Biochemist: The target is the DNA mismatch repair protein MutT from Bacillota, with the sequence MERFLMAAAVIRDGDRVVLVQNRWAIGTFWSLPGGRIEPGEAAVDAVVREVREETGLQVRPGDLAYVLETFNRELNYQFLYLVFPAQVEGGALRAPEADEFTVDARWVPVDEIPRYMTWPVYRDTLLQYLGGDGRRYRLNRDAGLKPPQ

The starting nanobody, numbered sequentially, is DVQLVESGGGLVHPGGSLRLSCAASGRTEVIDATGWFRQAPGKDREFVAAIRRIYNETYYADSVQGRFTISRDNDKNSVYLQMNSLKPEDTAVYYCAAGRKGLYRRSDARAAYWGRGTQVTVSS

Structural biologist: All structures and binding effects here are a prediction model's best guesses, not measurements.

Biochemist: Does I31D with K101W improve or worsen predicted binding?

Structural biologist: It worsens it. The binder's K101, in CDR3, forms salt bridges with the target's E50, E53 and D99, while I31, in CDR1, only grazes the target's R36. The mutant has no reliable placement. Tryptophan probably suits that acidic patch poorly, but either substitution could be responsible.

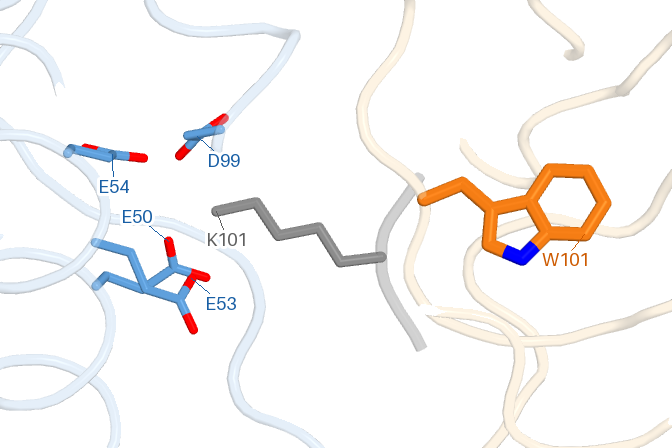
K101W, laid onto the earlier design's pose near E50, E53, E54 and D99, with the old side chain gray, the new one orange and target residues blue. These views use one predicted model apiece and draw its polar contacts as dashes; a bond that most other predictions lack is treated as absent in the text.

Biochemist: Does R52A gain or lose affinity?

Structural biologist: It is predicted to lose affinity. R52, in CDR2, rests against the target's F101, and with alanine the model cannot settle on a binding mode. Arginine's long chain and flat, charged tip suit an aromatic ring, which a methyl group presumably cannot reach.

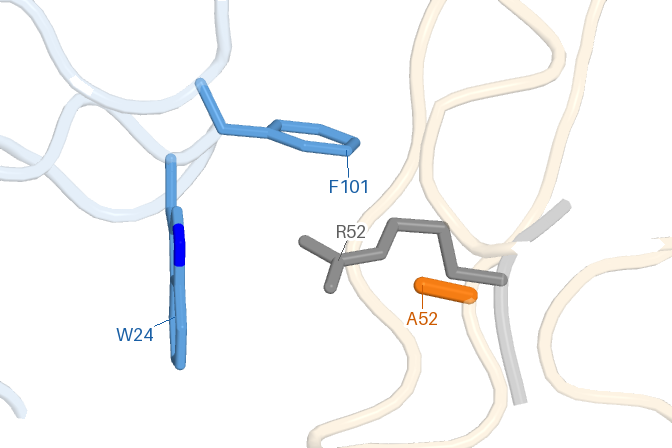
R52A with the target's W24 and F101.

Biochemist: How does Y104F fare?

Structural biologist: About equally, in the prediction, so the starting design remains the incumbent. Y104, in CDR3, lies against the target's E100 and F101 and hydrogen-bonds to the E100 backbone. Phenylalanine keeps no consistent contact, suggesting those interactions add little.

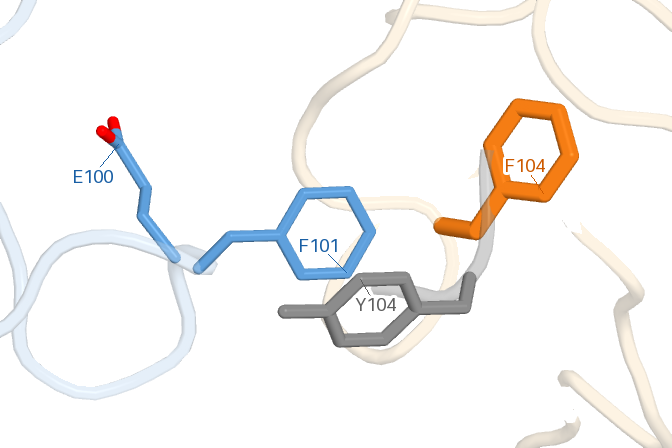
Y104F with the target's E100 and F101.

Biochemist: Is R52H likely to make the binder stickier?

Structural biologist: No, likely less sticky. The binder's contact with the target's F101 gives way to an uncertain pose. Histidine is shorter than arginine and mostly neutral, so, as with alanine, the missing reach or charge may be the problem.

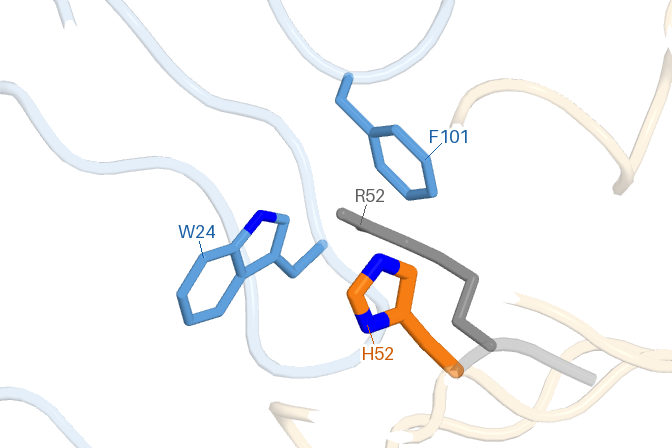
R52H with the target's W24 and F101.

Biochemist: Do D32W and E57D together help or hurt?

Structural biologist: They improve predicted binding, and this mutant becomes the incumbent. In CDR1, position 32 trades a salt bridge with the target's R36 for tryptophan packing against R36 and F4. In CDR2, the shorter D57 keeps contact with the target's W24 and hydrogen bonds to the A25 and I26 backbone, but packs less widely.

The binder's V30 also gains a backbone hydrogen bond to R36, R52 reaches the target's W24, and Y104 meets its D99, while I54 leaves F4. A broad ring plausibly suits the target's F4 and R36, though neither substitution is tested alone.

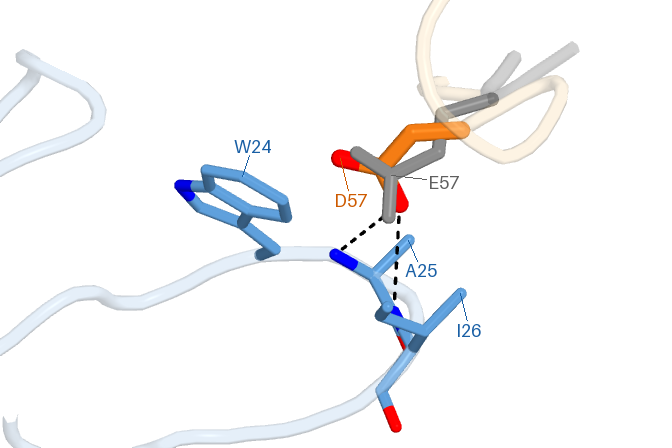
E57D with the target's W24, A25 and I26.

Biochemist: Does Y55N gain or lose affinity against that incumbent?

Structural biologist: It loses a great deal of predicted affinity. Y55, in CDR2, nestles among the target's W24, I26, L75, Y77 and F79, and with asparagine no convincing complex emerges. A small polar amide probably cannot fill this hydrophobic pocket.

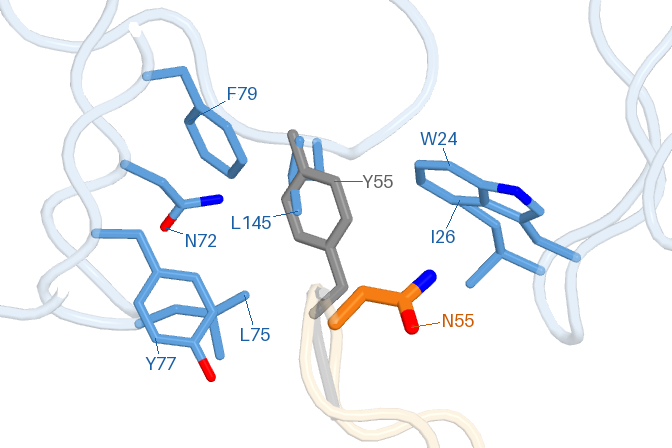
Y55N amid the target's W24, I26, L75, Y77 and F79.

Biochemist: How does Y104F with R110K fare?

Structural biologist: Worse, by prediction. In CDR3, Y104 touches the target's D99, E100 and F101, and R110 forms a salt bridge with E100. Neither replacement holds a lasting contact, and the binder's V30 loses its bond to the target's R36. Y104F was neutral earlier, which casts suspicion on lysine, but the background has since changed.

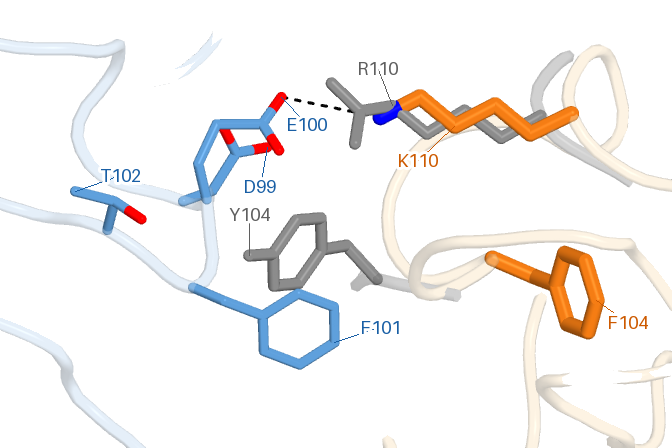
Y104F and R110K with the target's D99, E100, F101 and T102.

Biochemist: Is N56G likely to make it stickier?

Structural biologist: No, likely far less sticky. N56, in CDR2, only brushes the target's Y77, yet the mutant has no dependable pose. The contacts don't explain that; perhaps glycine loosens the loop that presents the binder's Y55.

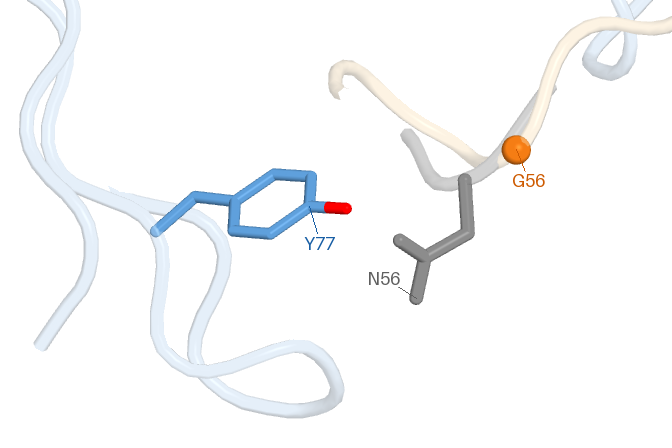
N56G with the target's Y77.

Biochemist: Does T58N with Y104F improve or worsen binding?

Structural biologist: It sharply worsens predicted binding. T58, in CDR2, scarcely meets the target's A25, while Y104 lies along its D99, E100 and F101. The model cannot place this mutant with confidence. Threonine's branched side chain may support the binder's fold, but the pair leaves the cause open.

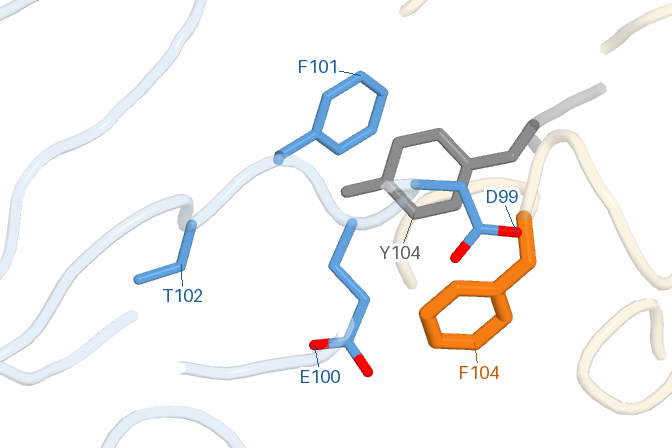
Y104F with the target's D99, E100, F101 and T102.

Biochemist: Does Y104N gain or lose affinity?

Structural biologist: It gains predicted affinity and becomes the incumbent. The binder gives up tyrosine's packing against the target's D99, E100 and F101, and asparagine just skims E100. Contacts alone don't account for the gain, though a small polar residue may sit more comfortably beside that acidic loop.

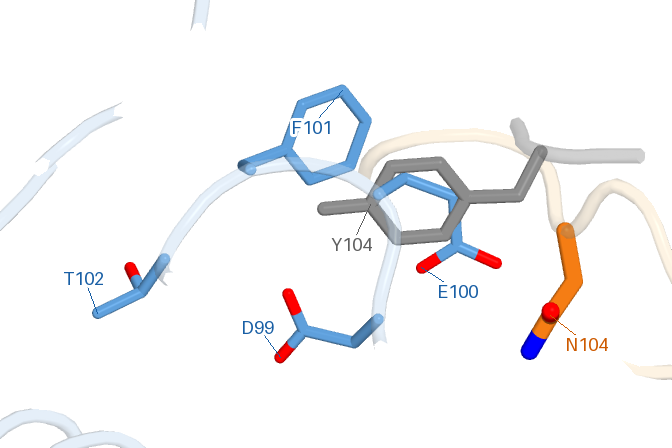
Y104N with the target's D99, E100, F101 and T102.

Biochemist: How does R53W with Y59W fare?

Structural biologist: Far worse in the model. In CDR2, R53 forms a salt bridge with the target's E2, despite the like-charged R36 nearby, and Y59 leans on the target's F101. With two tryptophans, the pose is unresolved. Lost charge pairing or added bulk could each be to blame.

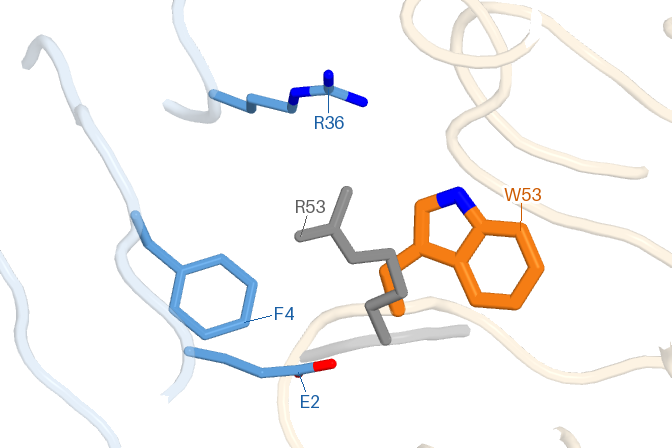
R53W with the target's E2, F4 and R36.

Biochemist: Is K101R likely to make it stickier?

Structural biologist: No, likely unchanged, so lysine stays. The binder's K101 now lies against the target's E38, near the positive R49. Arginine adds salt bridges to the target's E38 and E53 but also presses against R49, so attraction and repulsion may cancel.

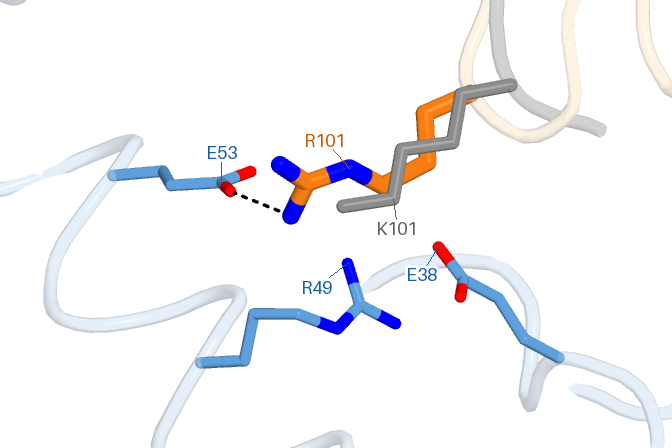
K101R with the target's E38, R49 and E53.

Biochemist: Does W32Y with R52A improve or worsen binding?

Structural biologist: Predicted binding is much worse. The binder's W32 covers the target's F4 and R36, and R52 contacts its W24 and F101; the mutant finds no trustworthy arrangement. R52A was already harmful alone, so this says little about tyrosine at 32.

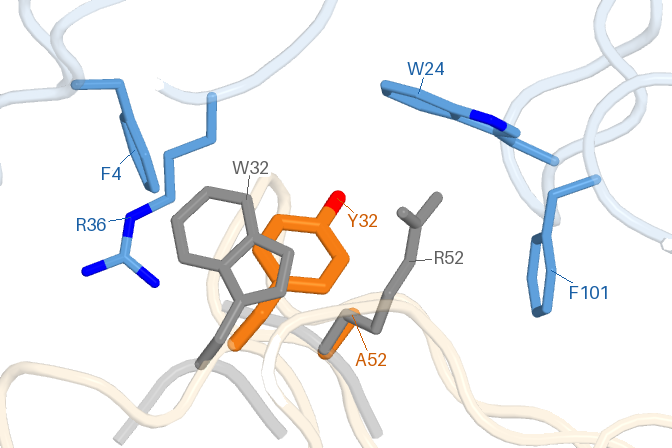
W32Y and R52A with the target's F4, W24, R36 and F101.

Biochemist: Does Y55F with L103R gain or lose affinity?

Structural biologist: It is predicted to lose heavily. The binder's Y55 sits among the target's W24, I26, L75, Y77 and W119, while L103, in CDR3, hardly reaches the target's F101. The mutant's docking is uncertain. Phenylalanine keeps the ring, so either the hydroxyl matters or arginine disturbs CDR3, or both.

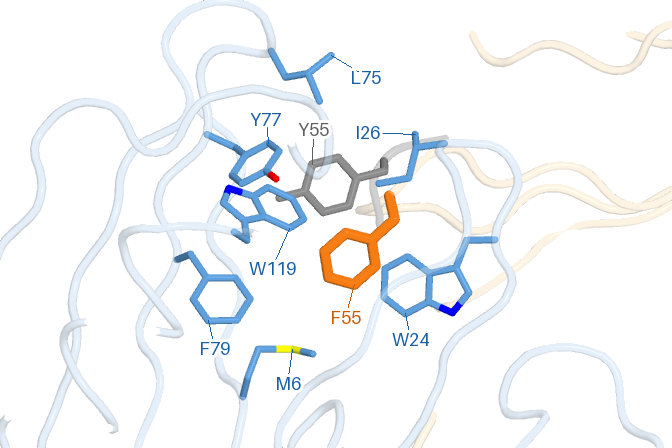
Y55F, laid onto the earlier design's pose, with the target's W24, I26, L75, Y77, F79 and W119.

Biochemist: How does R52A with N104W fare?

Structural biologist: It is computed to fare far worse. The binder's R52 bridges the target's W24 and F101, and N104 lightly touches its E100; after the substitutions, no clear pose remains. Losing arginine again is a likely contributor, so tryptophan's own effect is unknown.

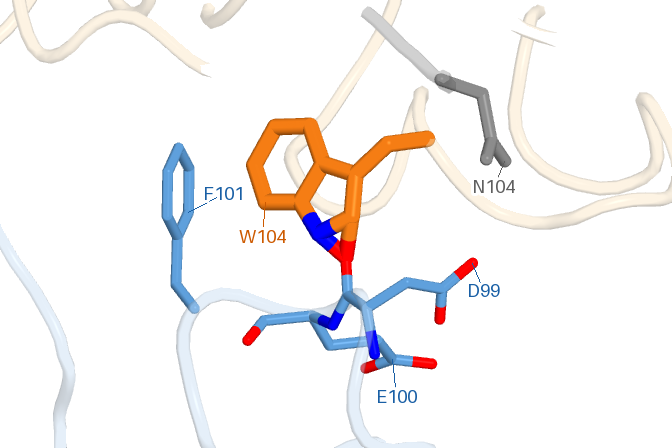
N104W with the target's D99, E100 and F101.

Biochemist: Are I54V and D57G together likely to make it stickier?

Structural biologist: No, likely much less sticky. In CDR2, I54 contacts the target's F4 and W24, while D57 touches W24 and hydrogen-bonds to the A25 backbone. The model gives the mutant no secure position. Valine trims a hydrophobic contact and glycine removes a polar anchor, and either might unseat the loop.

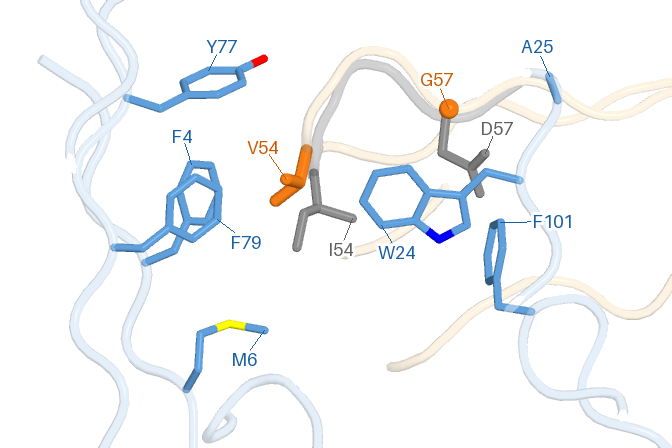
I54V and D57G with the target's F4, W24, A25, Y77 and F79.

Biochemist: Does V30Q with Y59F improve or worsen binding?

Structural biologist: It worsens the prediction. Position 30, in CDR1, stays at the fringe of the target's R36 and P39. F59 keeps tyrosine's contact with the target's F101 and adds E100, and the binder's D57 also reaches F101.

However, the binder's Y55 loses the target's W119, framework R72 loses its salt bridge to the target's E2, and R110 replaces K101 near the target's like-charged R49. These wider shifts may outweigh the added packing, but cannot be assigned to one substitution.

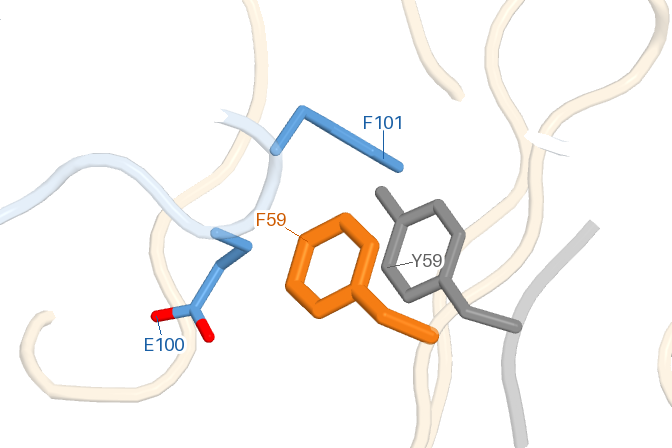
Y59F with the target's E100 and F101.

Biochemist: Does E29D with Y59R gain or lose affinity?

Structural biologist: It gains predicted affinity and replaces the incumbent. In CDR1, E29 has only marginal contact with the target's R36, whereas D29 makes a backbone hydrogen bond to it, although the binder's R100 loses its own. R59 keeps the contact with the target's F101 and adds a hydrogen bond to its R23 backbone. Arginine plausibly offers both packing and polar reach, but the credit belongs to the pair.

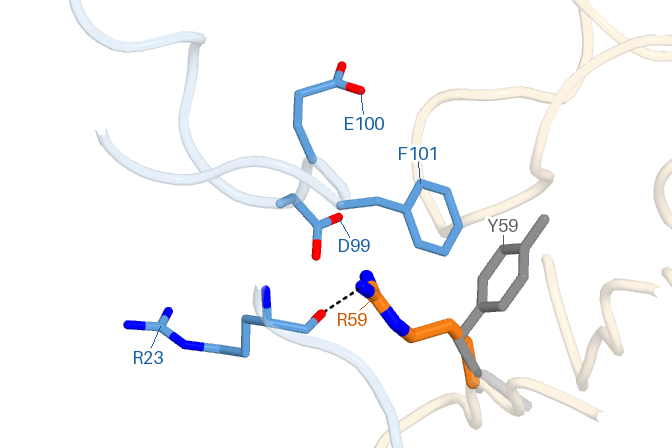
Y59R with the target's R23, D99, E100 and F101.

Biochemist: Which design is best overall?

Structural biologist: That last mutant, carrying E29D, D32W, E57D, Y59R and Y104N. It is predicted to bind far better than the start, with moderate confidence in the interface. Its sequence is DVQLVESGGGLVHPGGSLRLSCAASGRTDVIWATGWFRQAPGKDREFVAAIRRIYNDTRYADSVQGRFTISRDNDKNSVYLQMNSLKPEDTAVYYCAAGRKGLNRRSDARAAYWGRGTQVTVSS

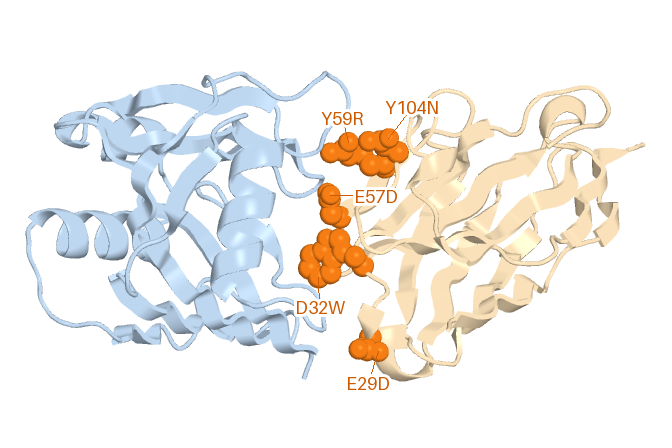
The final complex, with the target pale blue, the binder pale orange and side chains that differ from the start as orange spheres.

Biochemist: What does this target want from a binder?

Structural biologist: The predictions favor an interface centered on CDR2, with tyrosine at 55 in the hydrophobic pocket around the target's W24, Y77 and F79, isoleucine at 54 beside it, and arginine at 52 against the target's W24 and F101. Aspartate at 57 and arginine at 59 bond to the target's backbone. In CDR1, tryptophan at 32 covers the target's F4 and R36, while positions 29 and 30 make backbone bonds to R36. The choices at 29, 32, 57 and 59 are supported only in pairs.

Around that core, the favored design sets positive side chains against acidic ones: the binder's R53 and R72 meet the target's E2, R100 and K101 its E38, R106 its E97, and R110 its E100. Lysine and arginine do equally well at 101. At 104, the predictions prefer a small polar asparagine, which in the final model bonds to the target's D99 backbone.

They argue against shortening R52, putting a small polar residue at 55 or glycine at 56, and assuming that extra contacts mean tighter binding.